Recognition of a Pseudoalteromonas SMI1/KNR4 protein by a minibinder

The surface covered by this 68-residue minibinder spanned helices, strands and loops of its target, an SMI1/KNR4 family protein from an unclassified Pseudoalteromonas. Acidic side chains were scattered across it, among nonpolar patches formed by proline, isoleucine, tryptophan and tyrosine.

Target sequence: MNKSELLEIITNPVDKDYLTKTFLKEWEKLKNPELNDKESVPNSIFEQLDKSVVSEWHDWVKCYIKMYTEGKLPSLWPMRQYGMGFEFKENLDDFDANTEYFSLGTDPIGDWFVMTKDEGGKISLSDHHTYGLYDHWLNPNHLIAWALRLELAVENNLTEAEIMQYWKGRANRLEKVTVERIANSIDE

Starting binder sequence: MKEKVIAYVYRVGEREYKVVFRLGDEEIEIEVHNARRMSRFIKNLIVRKVKYLYGLDVDLEFVGEYRQ

The two are predicted to dock like this:
């Protein structure tokens, strides 16, 4: 995929299936193909997703879980510190018992991306020592799309300047803050 | 108002880093895992975590000799 096509995918709204297929295609070109181990996911997780009253966790979360169970995510994926995107719900000893959480994985410093029921599926970070919530994302679809776009950008050596300059020139484009979260995550 | 803080960064593995800095009398050590590079995203994660844990707005400056 050429640089212009990558910049389009990173800066503009795209269909989830197209983004996922593009990631898999580019991922297969990597010289270091460390993928996570194939792992079965209990059907209860998908049943919980289908029964959730949280409107914001849909196709992207299911797509992410499917990629993980099929061993198609990088084993060093930045959103899954411990090789799994499943720090799901049910360990009340690790979370405030008065708040329901659904974990989507960890950040590079060991804190959990958690979805709370109270704000319609918004994502927060949970401190791994205190379990308090801080910093907020829009929703799980945006987090997973961010992670996929970030991997595409990093693996193809795109720069913050290239991304923001391309974004600035587009009429049909993602919100600035969404693209900045990708661009600011490019190293250095 | 932000407090300027020098944070020493050590590369301790291929994708593993350690970040060390001081807040008053306390020395803070944060392990960074599964990161291809030290990025502004990781710096911002640490800044937000410091604000959450210590109530301080900090401006971190990463310094140090990373292994190549």

The starting binder engaged mainly through its first helix. Its F41 rested on target P108, W146 and S185, its R40, R48 and K49 paired with carboxylates, and its Y52 lay against target Y134. All structures and binding outcomes described here were estimated by computation, and none was measured. Each trial was made from, and compared with, the best design so far, called the template.

1. The binder substitutions R36Q and F41R together were predicted to diminish binding. Loop residue 36 lost its salt bridge to target E151, while helix residue 41 left target P108 and W146 for W77 and L150. The binder shifted, and its R40 gained a salt bridge to target E188. Either the lost ion pair or the charge placed on a nonpolar patch could have been responsible.

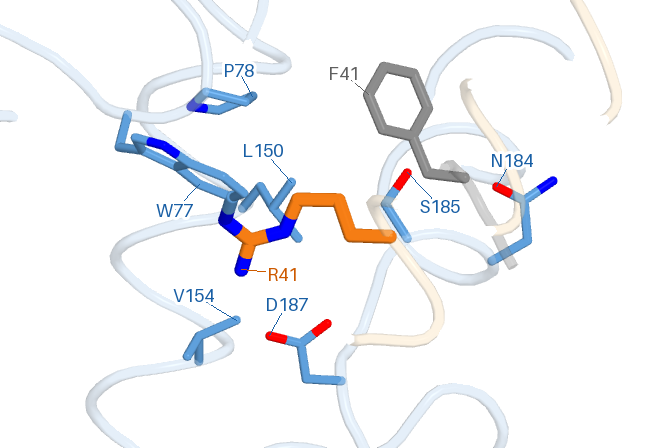
Binder F41R near target W77, L150 and S185, with the old side chain in gray, the new one in orange and target residues in blue. Here and below, any dashes link polar atoms that lie close in one sampled model; the text goes by what most predictions agree on, which may be fewer bonds.

2. With H33S and F41R, computed binding went down. Serine, in the binder's third strand, kept the backbone hydrogen bond to target P108 and added a hydrogen bond to target Y82. The arginine touched target W77, W146 and S185 and made a backbone hydrogen bond to D187, but lost P108. The added polar contacts apparently could not repay the cost of partly burying a charge where a phenyl ring had been.

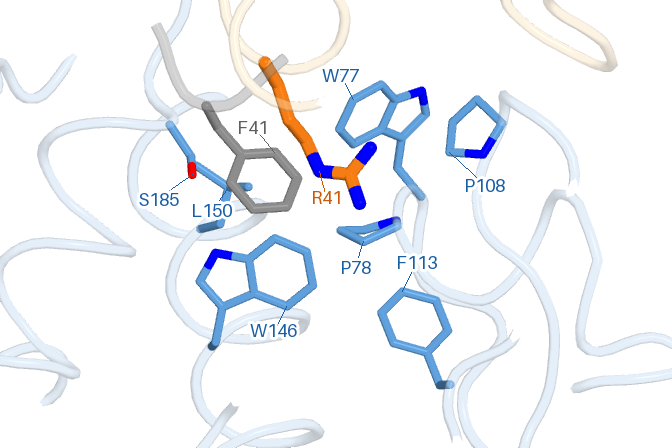
Binder F41R among target W77, P108, W146 and S185.

3. L45V with K49E made predicted binding far weaker. In the template, these helix positions had placed leucine against target D107 and lysine in salt bridges with target D111 and D127. The variant could not be positioned reliably, so its contacts were unknown. Repulsion between glutamate and the aspartates was a likely cause, although the shorter valine may have contributed.

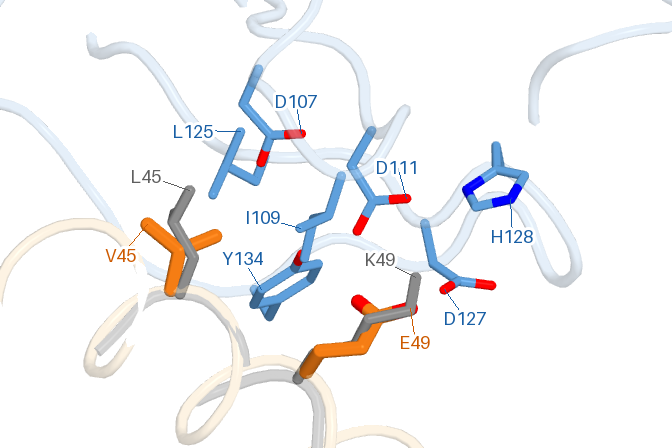
Binder L45V and K49E, laid onto the template's pose, beside target D107, D111 and D127.

4. Y52L left predicted binding essentially unchanged, and the template was retained. At this helix position, leucine still lay against target D127 and G132, but gave up tyrosine's contact with target Y134 and its hydrogen bond to T130. Neither the ring nor the hydroxyl therefore seemed indispensable.

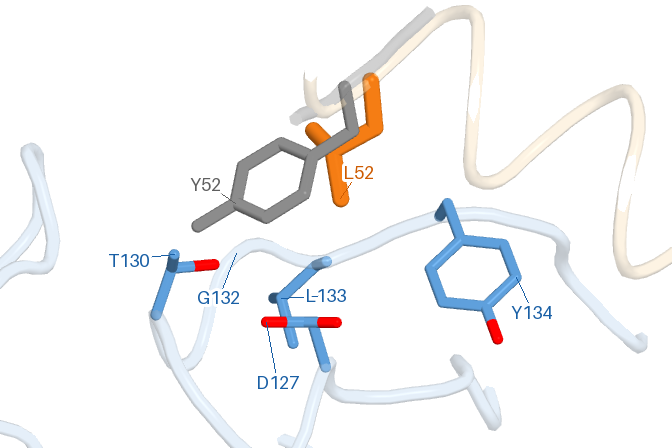
Binder Y52L with target D127, T130, G132 and Y134.

5. The pair I30T and L53Y was strongly disfavored by the calculation. Binder I30, in the third strand, had rested on target I109, whereas helix residue L53 had only grazed target D127 and T130. No dependable model of the complex emerged. Threonine may have weakened a hydrophobic contact, or tyrosine may have crowded the rim, and the trial could not distinguish the two.

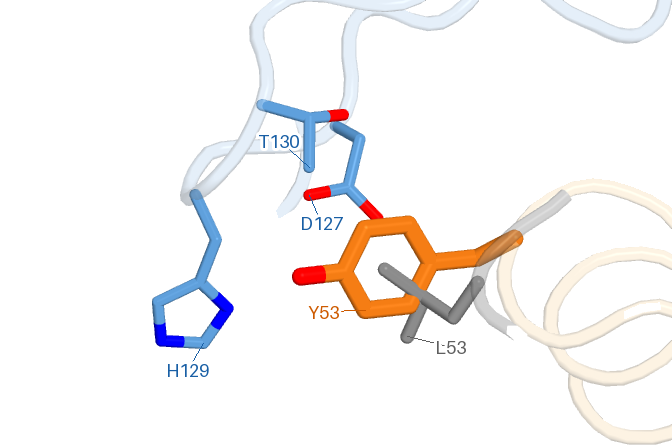
Binder L53Y near target D127, H129 and T130.

6. F41W and I42A together reduced predicted binding. Tryptophan kept target P108 and W146 and exchanged S185 for F113, while the neighboring alanine lost isoleucine's hold on target P108. The larger ring may have fitted poorly, or simply failed to make up for the missing packing beside it.

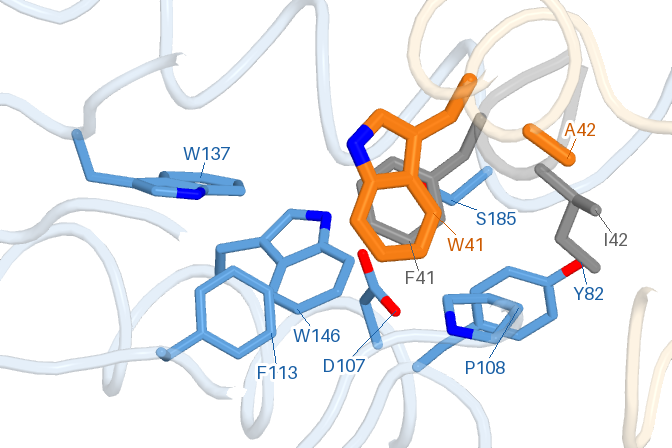
Binder F41W and I42A with target P108, F113, W146 and S185.

7. Y52I was predicted to diminish binding. Isoleucine retained target Y134 but lost D127, G132 and the hydrogen bond to T130. Since its isomer leucine had been tolerated, shape seemed to matter: a side chain branched at the beta carbon may reach target D127 and G132 less easily, and is generally less suited to a helix.

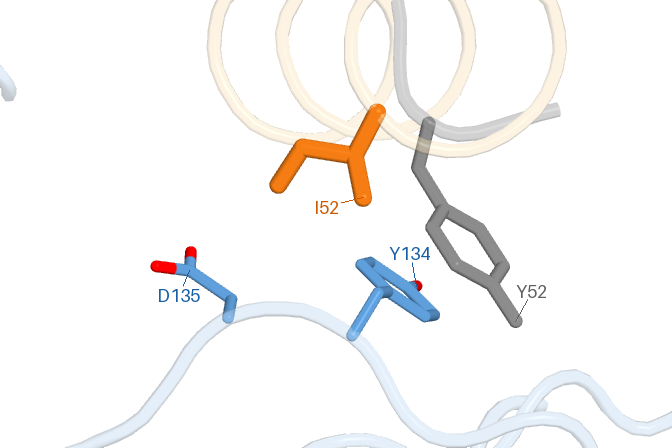
Binder Y52I near target Y134 and D135, with the old binder laid onto the new pose.

8. N34E was predicted to boost binding, and the variant became the template. This binder loop position was peripheral before and after, with asparagine brushing target W77 and R80, and glutamate brushing W77 and Y82. Such faint contacts did not explain the gain.

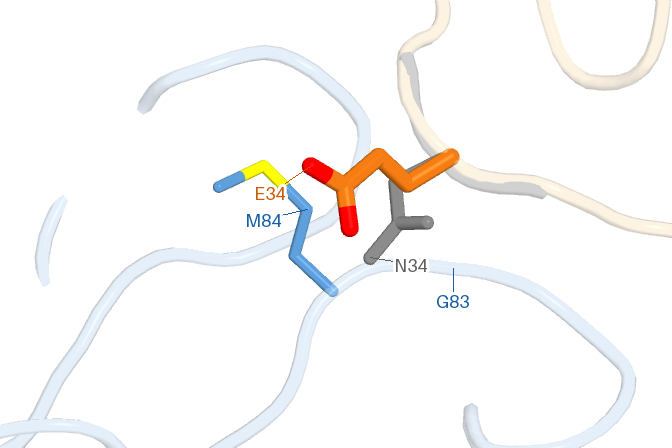
Binder N34E near target G83 and M84, with the old binder laid onto the new pose.

9. After H33M, computed binding went down. The strand's backbone hydrogen bond to target P108 survived, but contacts changed elsewhere. Binder N44 lost its hydrogen bond to the backbone of target N184, and binder L45 and Y52 parted from target P108 and D127, respectively. New contacts of binder R37 with target D187 and binder L53 with target D127 apparently did not offset a less well seated helix.

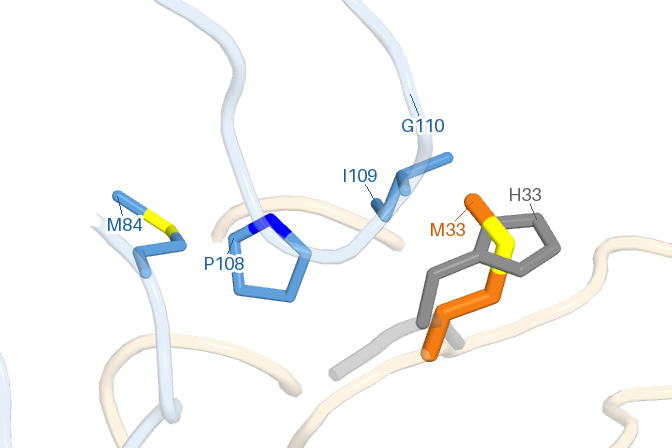
Binder H33M beside target M84, P108, I109 and G110.

10. Combining R36K with F41R gave weaker predicted binding. Binder position 36, marginal in this template, merely traded a faint contact with target R80 for one with Q81. Arginine at 41 touched target L150 in place of P108, W146 and S185, and binder N44 lost its hydrogen bond to target N184. F41R had now appeared in three disfavored pairs, which implicated the charge without isolating it.

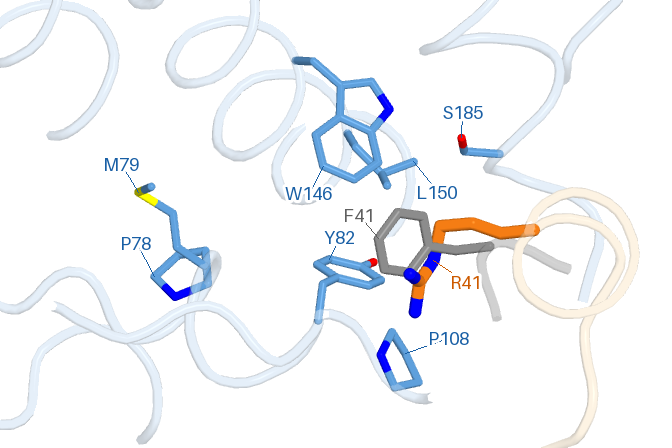
Binder F41R with target P108, W146, L150 and S185.

11. With K49D and L53F, computed binding fell steeply. Lysine had lain along target I109 and Y134 while pairing with D111 and D127, and leucine had made only glancing contact. The variant's placement was too uncertain to interpret. As in trial 3, an acid facing the target's aspartates was the likeliest difficulty, though an aromatic residue at binder position 53 had also accompanied the large loss in trial 5.

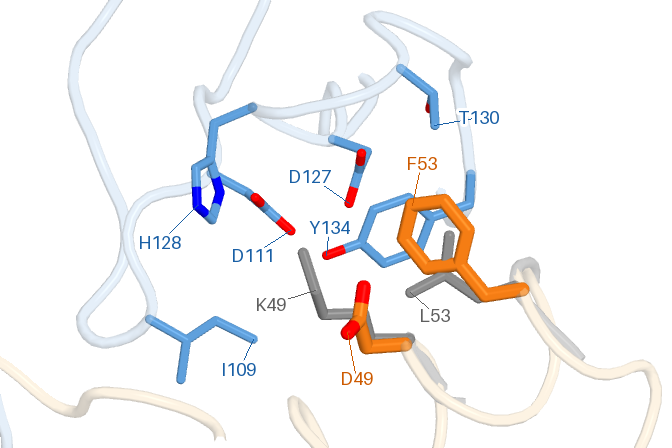
Binder K49D and L53F, laid onto the template's pose, near target D111, D127, T130 and Y134.

12. R37Y with N44T left predicted binding about the same, and neither was kept. Loop residue 37 exchanged a salt bridge with target D187 for packing and a hydrogen bond with target Y82. Threonine, in the helix, lost asparagine's bond to the backbone of target N184. Gains and losses may have cancelled, or each may have mattered little.

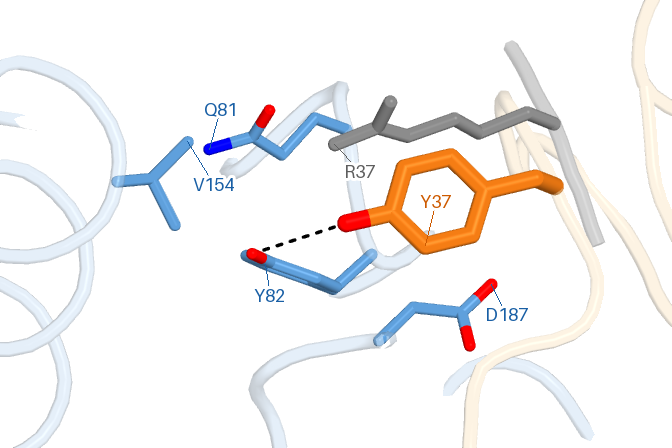
Binder R37Y with target Q81, Y82, V154 and D187.

13. R40K and F41L were favored by the calculation, and both entered the template. Lysine preserved the salt bridge to target E160 and gave up that to E188, but lay along target N184 through D187, with a backbone hydrogen bond to D187. Leucine released target P108 while staying on W146 and S185. The smaller pair may have let the helix settle closer while conserving charge and hydrophobicity, but neither substitution could be credited alone.

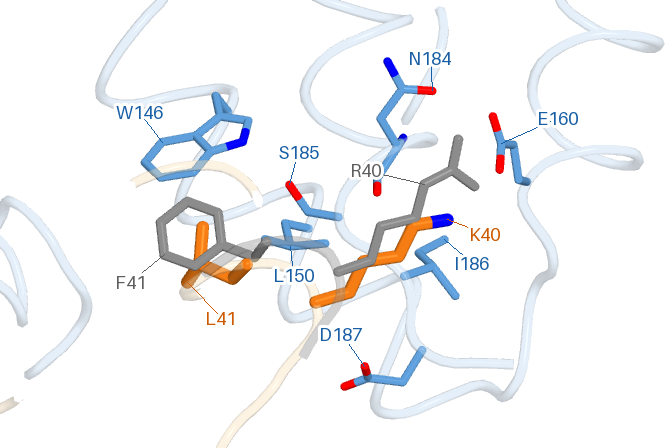
Binder R40K and F41L with target W146, E160 and N184 through D187.

14. S39N made no appreciable difference to predicted binding and was not carried forward. Serine in this binder loop had skimmed target D187, whereas asparagine leaned on target W77, a contact that seemed to offer no net benefit.

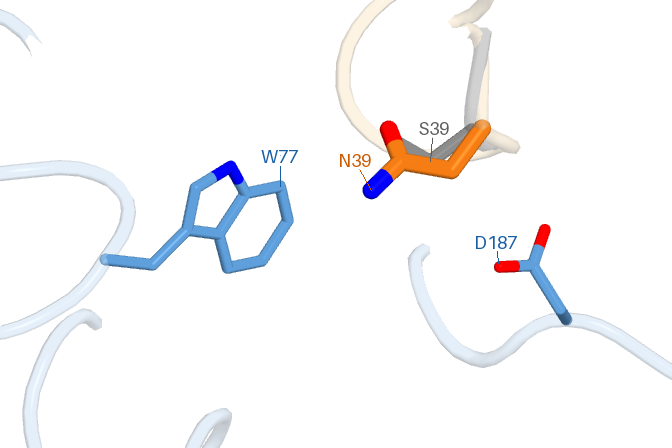
Binder S39N near target W77 and D187.

15. With E34N and D59E, computed binding went up, and the variant became the template. The restored asparagine lightly touched target W77, where glutamate had lightly touched R80. Position 59, in the binder's fourth strand, made no lasting target contact with either side chain. The contacts did not account for the improvement, and the reversal of trial 8 cautioned against assigning position 34 a preference.

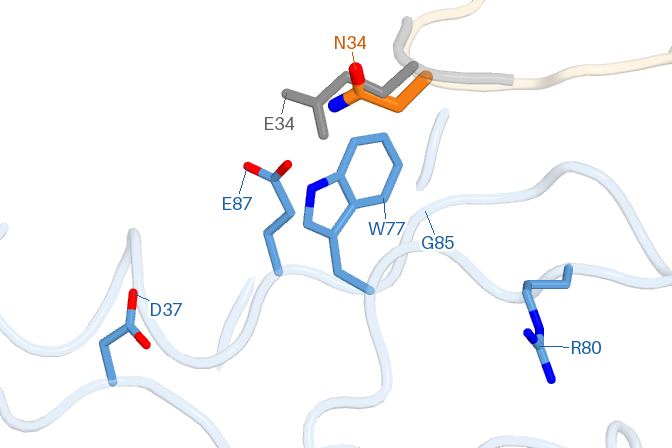
Binder E34N near target W77, R80, G85 and E87.

The design from trial 15 was the best overall. It differed from the start by R40K, F41L and D59E, its predicted binding was far stronger, and its interface was modelled with confidence.

Final binder sequence: MKEKVIAYVYRVGEREYKVVFRLGDEEIEIEVHNARRMSKLIKNLIVRKVKYLYGLDVELEFVGEYRQ

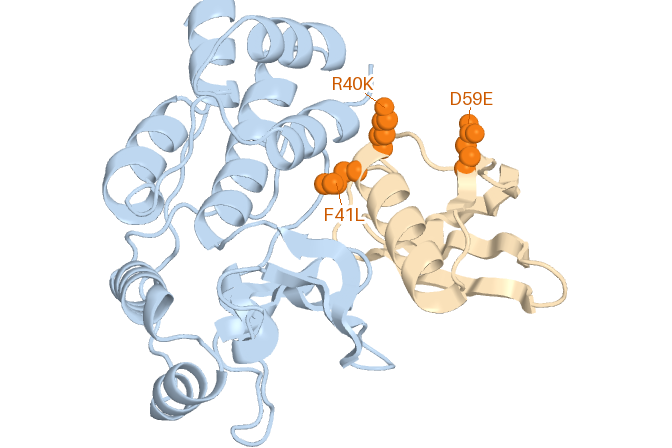
The final complex, with the target in pale blue, the binder in pale orange and the side chains that differ from the start as orange spheres.

Taken together, the predictions favored a helix that offered positive charge to the target's acids and nonpolar side chains to the patches between them. Binder K49 paired with target D111 and D127, binder K40 with target E160, and binder R48, never varied, with target D135. Hydrophobic packing came from binder L41 on target W146 and L150, binder I42 and L45 on target P108, and binder I30 and I46 on target I109. Binder H33 and N44 supplied hydrogen bonds to the target's backbone, and position 52 accepted tyrosine or leucine. The calculation disfavored methionine at binder position 33 and isoleucine at 52. On the less direct evidence of paired substitutions, it also argued against an acid at 49, arginine at 41, smaller or more polar residues at 30, 42 and 45, and aromatic rings at 53.